Antibody Fv mutants against a polygalacturonase

The target is a polygalacturonase from Streptosporangiaceae: MRRSILAVAMAAALACTITTPPASASAAIYTCASGNRFLLSDLLGYYIIASGCTGPAGPGGGTVSIPSGTYHCITVNFNTTINLLNGQRC

The starting Fv, with heavy and light chains each numbered sequentially: VH: EVTLKESGPALVKPTQTLTLTCTFSGFSLSESGIGIGWIRQPPGKALEWLANIWYEDEKYYNPSLKNRLTISKDTSKNQVVLTMTNMDPVDTATYYCAYRNQIFYMVWGQGTMVTVSS VL: DIQMTQSPSSLSASVGDRVTITCLASEDADERLAWYQQKPGKAPKLLIYAADILFSGVPSRFSGSGSGTDYTLTISSLQPEDFATYYCQQNHQGRPTFGGGTKVEIK

Predicted starting complex, target first:
Amino acid sequence: MRRSILAVAMAAALACTITTPPASASAAIYTCASGNRFLLSDLLGYYIIASGCTGPAGPGGGTVSIPSGTYHCITVNFNTTINLLNGQRC
Amino acid sequence: EVTLKESGPALVKPTQTLTLTCTFSGFSLSESGIGIGWIRQPPGKALEWLANIWYEDEKYYNPSLKNRLTISKDTSKNQVVLTMTNMDPVDTATYYCAYRNQIFYMVWGQGTMVTVSS
Amino acid sequence: DIQMTQSPSSLSASVGDRVTITCLASEDADERLAWYQQKPGKAPKLLIYAADILFSGVPSRFSGSGSGTDYTLTISSLQPEDFATYYCQQNHQGRPTFGGGTKVEIK
């Protein structure tokens, strides 16, 4: 995938100057019944897709536990309506 | 609930420009790691990817169509707009917008049928 | 770009049959493969993602398998509502690409 997710993830990390630090997001914990962890690329890092999760809805950073292990993700998008979690830079 | 709805003209004449709007709810296009794609399907034929736009405003186009396509977003209105120039009868199709993560399209709109005819 | 070759292009089956649909990728898709169901006049719906994970609300008679270049969707006992066209889609490298579709028809 040739998207510049890293540039926006860096911009999102740099945009921490625009949004106050999400201390609640860094403390967020997700426990998921299933999920896979993929290396997207050396630049984009590891990505998690998971389902059957508990945790706070919406975007934020946090810790994601799937059957294969527990990982710290820079950002987590958890949409509770479709019950799908997308973790970036895990 | 995540929903997407395509809107635009049902009939376009050859050579005209098609403008389609995807209006969505249940997520924000400012959310990290997500995007909106446009996919079309000619009657009775397979799905064909057209374009993706990502939360950081990065844009990707089908190489065979990239000279004709422009995608943009208005995050405050929850809208994505696709413009396709120089329409031809072969472009007759149902056009879908869809909410995606890095790998697949999670939720699709209902689609809008566009007929290109004199 | 990774090209997806889907087979068969169509099949006829009866209610209760086991149905198998195959997608072959031109290069390793690294299990970044999704399956969609589309009924006539309707939008595609996600069935399976990451090659073998069932999407929320999808009946357990659907399953996915495969790795590398070879991927399979299986319907263990076909139901009347399963007559539809099925598409695979990859997005491991390059642009997203779809298989040509498999139309599952009533025998």

All structures and binding outcomes here are computer predictions rather than measurements.

Q: What happens when the starting Fv takes the swaps heavy Gln102Tyr and heavy Phe104Ile?

A: Predicted binding is about the same, and the start remains the parent sequence. Heavy Tyr102 trades a hydrogen bond to target Gln88 for packing against that residue and target Leu40. The smaller heavy Ile104 keeps target Ile49 but loses Leu84. Gains and losses may cancel.

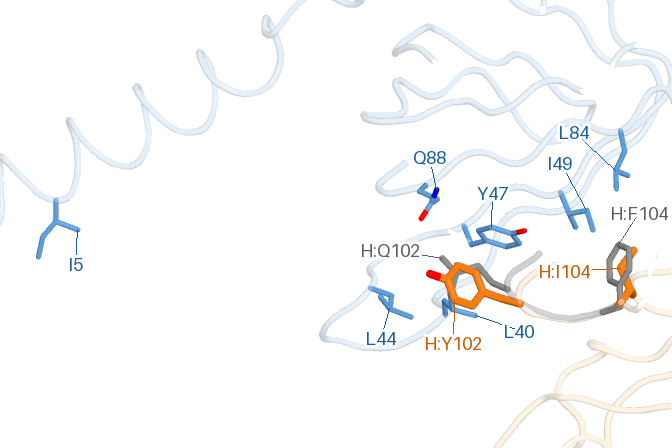
Heavy Gln102Tyr and Phe104Ile near target Tyr47, Ile49 and Gln88, with old side chains gray, new ones orange and target residues blue. Throughout, dashed lines are the polar contacts of just the one model drawn; some don't hold up in repeat predictions, and the text doesn't count them.

Q: How does a mutant with light Glu31Gly and light Ile53Phe fare?

A: It comes out far ahead in the prediction and becomes the parent sequence. Light position 31 has no lasting target contact either way. In CDR-L2, light Ile53 lies against target Gly35 and Asn36, whereas phenylalanine reaches Asn36 and Phe38, plausibly a favorable meeting of aromatic rings. The pose also shifts, and this mutant alone cannot separate the swaps.

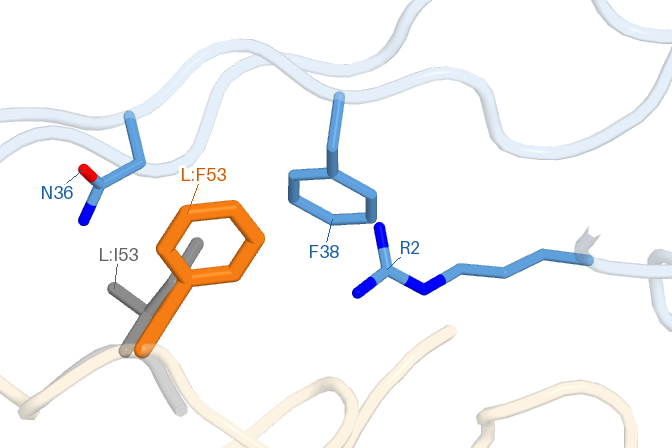
Light Ile53Phe near target Asn36 and Phe38, with the old binder overlaid on the new pose.

Q: What does light Pro96Val do?

A: The prediction hardly moves, so the swap is dropped. Neither residue at this CDR-L3 position steadily touches the target.

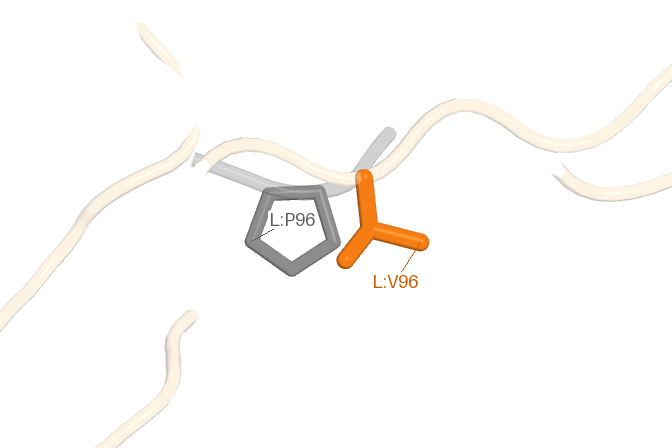
Light Pro96Val, with no target residue close enough to draw.

Q: What follows from heavy Gly26Tyr with light Ala50Tyr?

A: Predicted binding is stronger, and both swaps join the parent sequence. Light Tyr50 keeps alanine's contact with target Phe38 and adds a hydrogen bond to the backbone of target Leu39. Heavy Gly26 has a backbone hydrogen bond to target Asn79, while its replacement only grazes target Asn79 and Thr81 in this shifted pose. Either swap could be responsible.

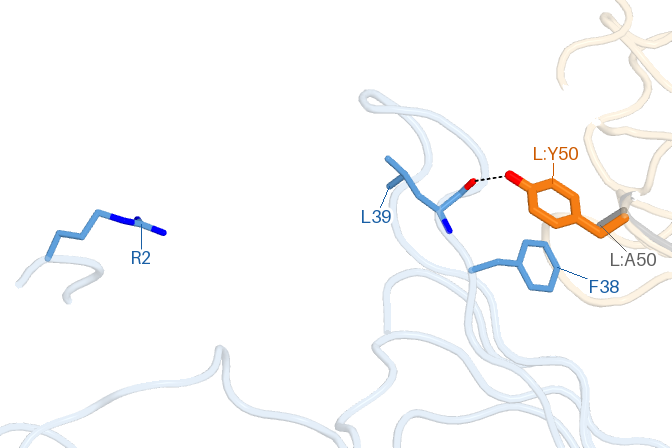
Light Ala50Tyr beside target Phe38 and Leu39.

Q: What if light Gly31Glu restores the original glutamate?

A: The mutant is level in the prediction, and glycine stays. The glutamate merely brushes target Arg2. This suggests that light Phe53 supplies the gain seen when positions 31 and 53 change together.

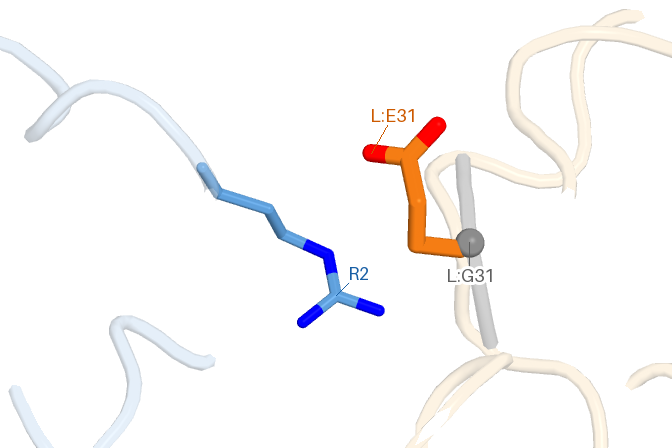
Light Gly31Glu near target Arg2.

Q: How does heavy Ser32Met compare with the parent sequence?

A: It is about as likely to bind, by the model, and is not kept. Both residues hydrogen-bond to target Gln88 through their backbone, which may explain why the side chain matters little.

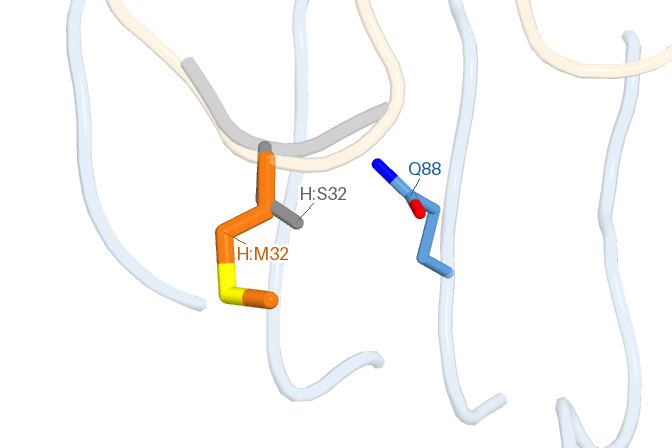
Heavy Ser32Met beside target Gln88.

Q: What is the effect of heavy Phe27Leu?

A: This mutant comes out ahead in the prediction and becomes the parent sequence. In CDR-H1, the phenylalanine only skims target Asn79, but leucine rests against target Ile82, as heavy Tyr99 now does too. The smaller, branched side chain may let these hydrophobic groups fit together more closely.

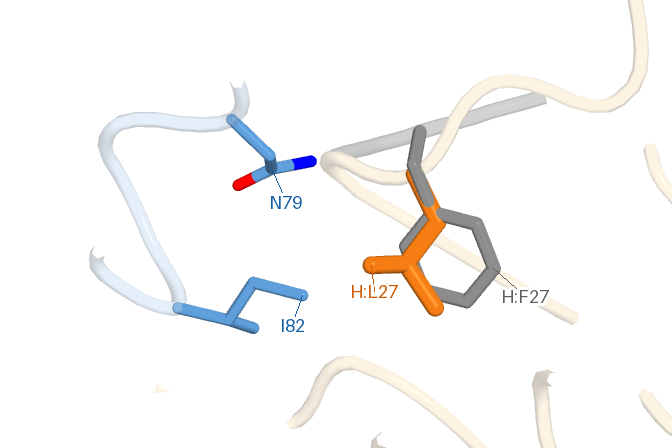
Heavy Phe27Leu with target Asn79 and Ile82.

Q: What happens with heavy Ile103Trp and heavy Val107Tyr?

A: Predicted binding is far weaker, and the parent sequence stands. In its CDR-H3, heavy Ile103 nestles among target Phe38, Tyr47 and Ile49, and heavy Val107 meets target Ile82. Large rings may overcrowd these sites, but the model cannot place the mutant reliably, and neither swap is tested alone.

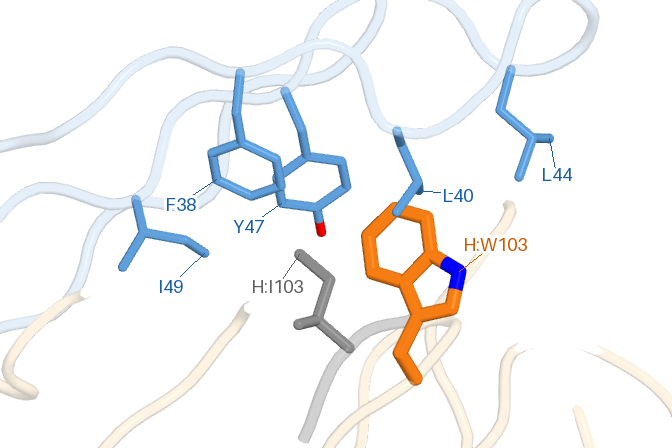
Heavy Ile103Trp overlaid on the earlier pose, near target Phe38, Tyr47 and Ile49.

Q: How does heavy Tyr99Ser fare?

A: It falls behind in the prediction, so tyrosine stays. The ring lies against target Ile82, while serine makes no consistent contact, and heavy Leu27 loses Ile82 as well. The tyrosine probably helps hold this hydrophobic cluster together.

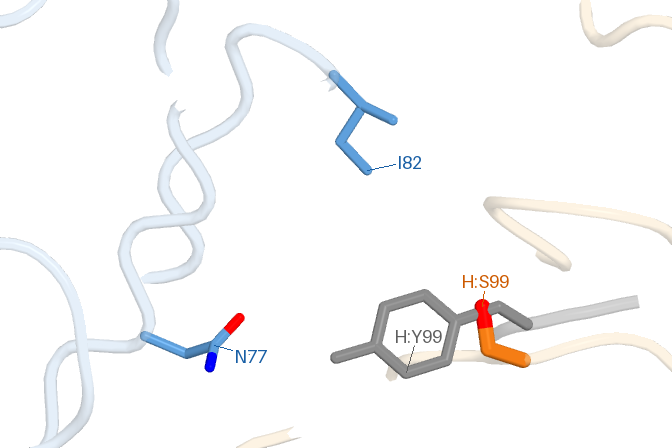
Heavy Tyr99Ser with target Asn77 and Ile82.

Q: What does heavy Glu31Leu do?

A: By the model, this mutant is much less likely to bind, and it is set aside. Heavy Glu31 both touches and hydrogen-bonds to target Asn77. A leucine side chain cannot form that bond, a likely reason for the loss, although the mutant has no dependable pose to inspect.

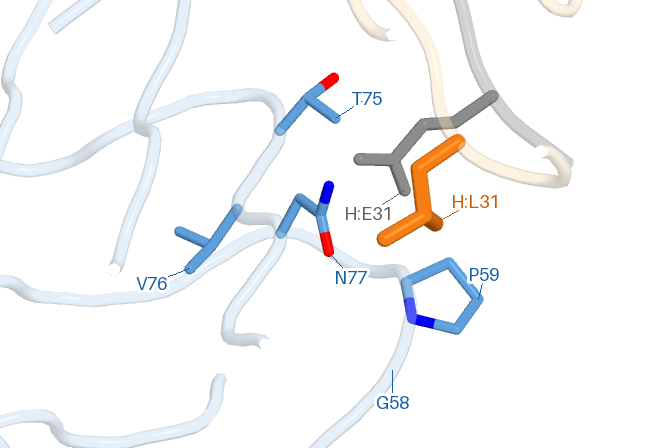
Heavy Glu31Leu near target Pro59, Thr75 and Asn77.

Q: What about heavy Glu31Phe together with heavy Ile103Phe?

A: The pair comes out far behind in the prediction and is dropped. Its placement is uncertain, but phenylalanine cannot replace the glutamate's hydrogen bond to target Asn77. A ring may also fit poorly where heavy Ile103 meets target Phe38, Tyr47 and Ile49. Each swap's share is unknown.

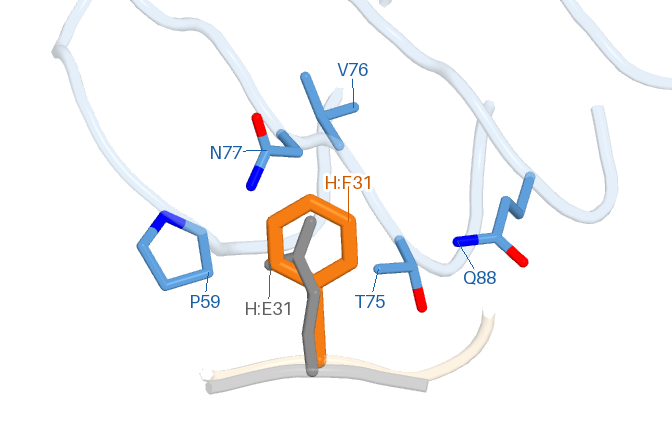
Heavy Glu31Phe overlaid on the earlier pose, near target Pro59, Thr75 and Asn77.

Q: How do heavy Ser28His and heavy Tyr99Met change the prediction?

A: Predicted binding is much weaker, and neither is kept. In the parent sequence, heavy Ser28 only grazes target Asn77, while heavy Tyr99 leans on target Ile82. Losing that ring again is a plausible cost, but the mutant yields no trustworthy pose, and histidine may also contribute.

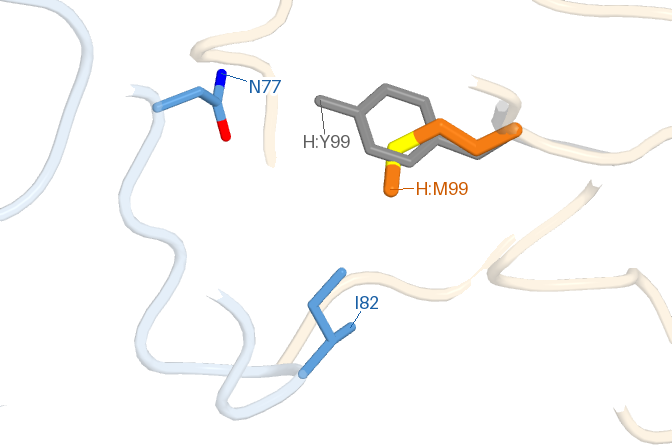
Heavy Tyr99Met overlaid on the earlier pose, with target Asn77 and Ile82.

Q: What results from heavy Gln102Met with light Phe53Thr?

A: The model makes this mutant far less likely to bind, leaving the parent sequence unchanged. As the pose shifts, heavy Met102 keeps target Leu40 and gains Tyr47 but loses glutamine's hydrogen bond to target Gln88. Light Thr53 hydrogen-bonds to target Asn36 but gives up the ring's packing against Asn36 and Phe38. The new contacts apparently do not compensate.

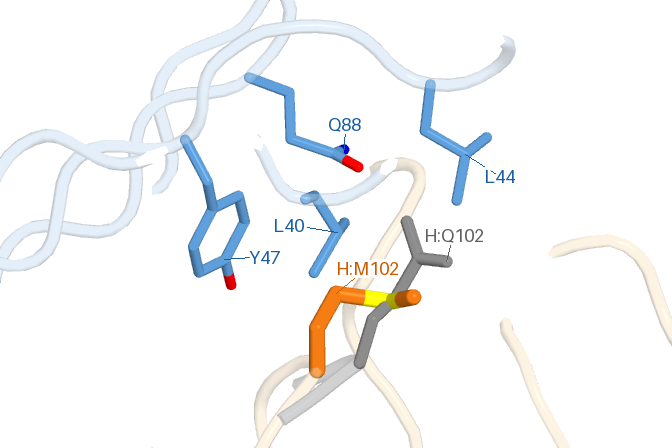
Heavy Gln102Met among target Leu40, Leu44, Tyr47 and Gln88.

Q: How does a mutant with light Arg32Ser and light Phe53Val compare?

A: Its predicted binding is weaker, and it is discarded. Light Arg32 lies along target Leu40 and hydrogen-bonds to its backbone, contacts that the short serine loses. Light Val53 retains target Asn36 but not Phe38. Either loss of reach could explain the result.

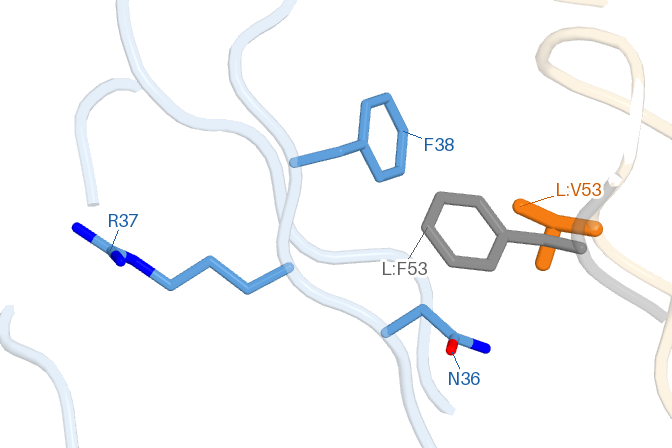
Light Phe53Val beside target Asn36, Arg37 and Phe38.

Q: What happens with heavy Tyr99Arg and light Arg32Lys?

A: This mutant lands far behind in the prediction and is not adopted. The Fv takes a different pose, with heavy Arg99 forming a salt bridge to target Asp42 in place of tyrosine's contact with Ile82. Light Lys32 loses target Leu40 and only brushes Asn36. The new charge pair seems a poor exchange for the original arrangement.

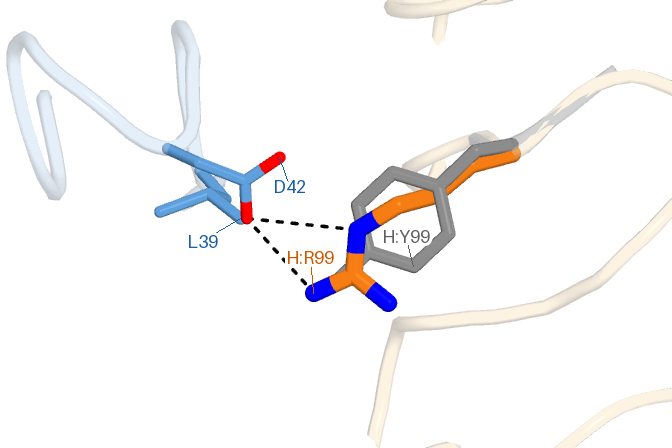
Heavy Tyr99Arg near target Leu39 and Asp42, with the old binder overlaid on the new pose.

Q: What do heavy Ile34Gln and light Phe55Ile do together?

A: Predicted binding is far weaker, so both are dropped. In the parent sequence, heavy Ile34 scarcely reaches target Asn77, and light Phe55 sits against target Leu84. The swaps might disturb the heavy loop or loosen that packing, but without a reliable pose the cause is unclear.

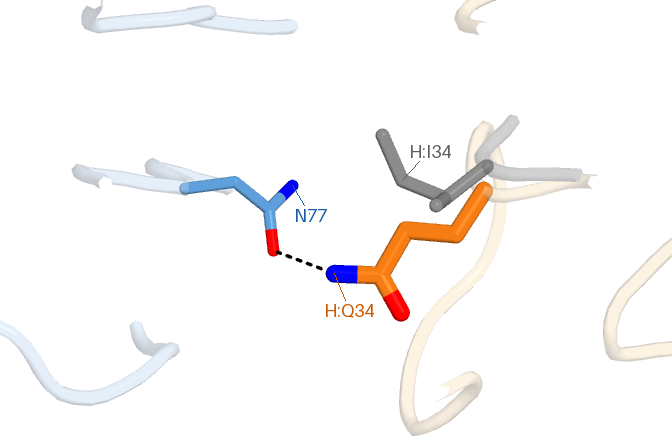
Heavy Ile34Gln near target Asn77.

Q: What is the effect of heavy Gly33Thr?

A: The mutant is much less likely to bind, by the model, and glycine stays. Glycine hardly meets target Gln88, whereas threonine presses against it and forms a hydrogen bond. However, heavy Ser32 loses its bond to Gln88, and heavy Tyr99 and Asn101 lose their packing with target Ile82 and Asn86, respectively. The added side chain may displace its neighbors.

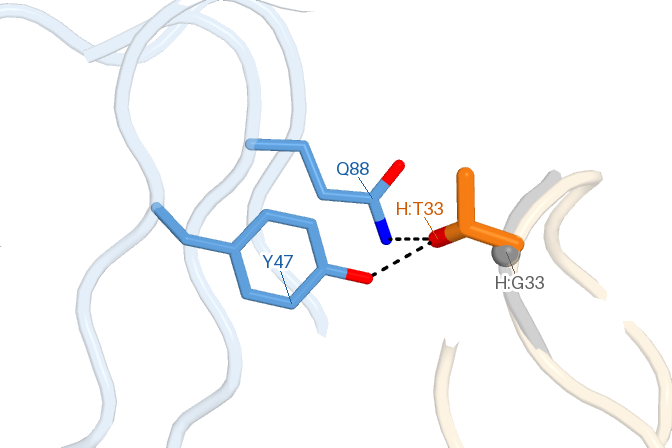
Heavy Gly33Thr near target Tyr47 and Gln88, with the old binder overlaid on the new pose.

The best design overall, far ahead of the start in the prediction and confidently modelled, carries heavy Gly26Tyr and Phe27Leu with light Glu31Gly, Ala50Tyr and Ile53Phe: VH: EVTLKESGPALVKPTQTLTLTCTFSYLSLSESGIGIGWIRQPPGKALEWLANIWYEDEKYYNPSLKNRLTISKDTSKNQVVLTMTNMDPVDTATYYCAYRNQIFYMVWGQGTMVTVSS VL: DIQMTQSPSSLSASVGDRVTITCLASEDADGRLAWYQQKPGKAPKLLIYYADFLFSGVPSRFSGSGSGTDYTLTISSLQPEDFATYYCQQNHQGRPTFGGGTKVEIK

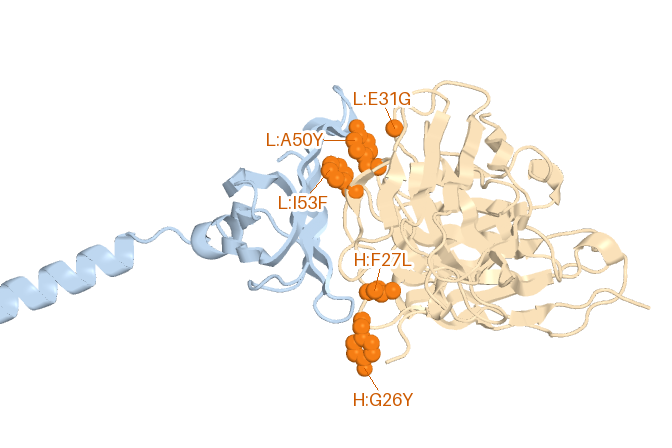
The final complex, with the target pale blue, the binder pale orange and side chains that differ from the start as orange spheres.

The predictions favor a binder that covers two hydrophobic areas of this target. Around target Phe38, Tyr47 and Ile49, that means an aromatic ring at light 53, alongside light Tyr49 and Tyr50 and the branched heavy Ile103. Around target Ile82 and Leu84, it means leucine at heavy 27 and tyrosine at heavy 99, accompanied by the nonpolar heavy Phe104, Met106 and Val107 and light Phe55.

The favored design also supplies hydrogen-bonding side chains: heavy Glu31 for target Asn77, heavy Asn101 for target Asn86, heavy Gln102 for target Gln88, and light Arg32 for the backbone of target Leu40.

Single swaps in the model argue against leucine at heavy 31, threonine in place of heavy Gly33, and serine at heavy 99. Paired swaps suggest, less firmly, avoiding large rings at heavy 103 and 107 and small side chains at light 53.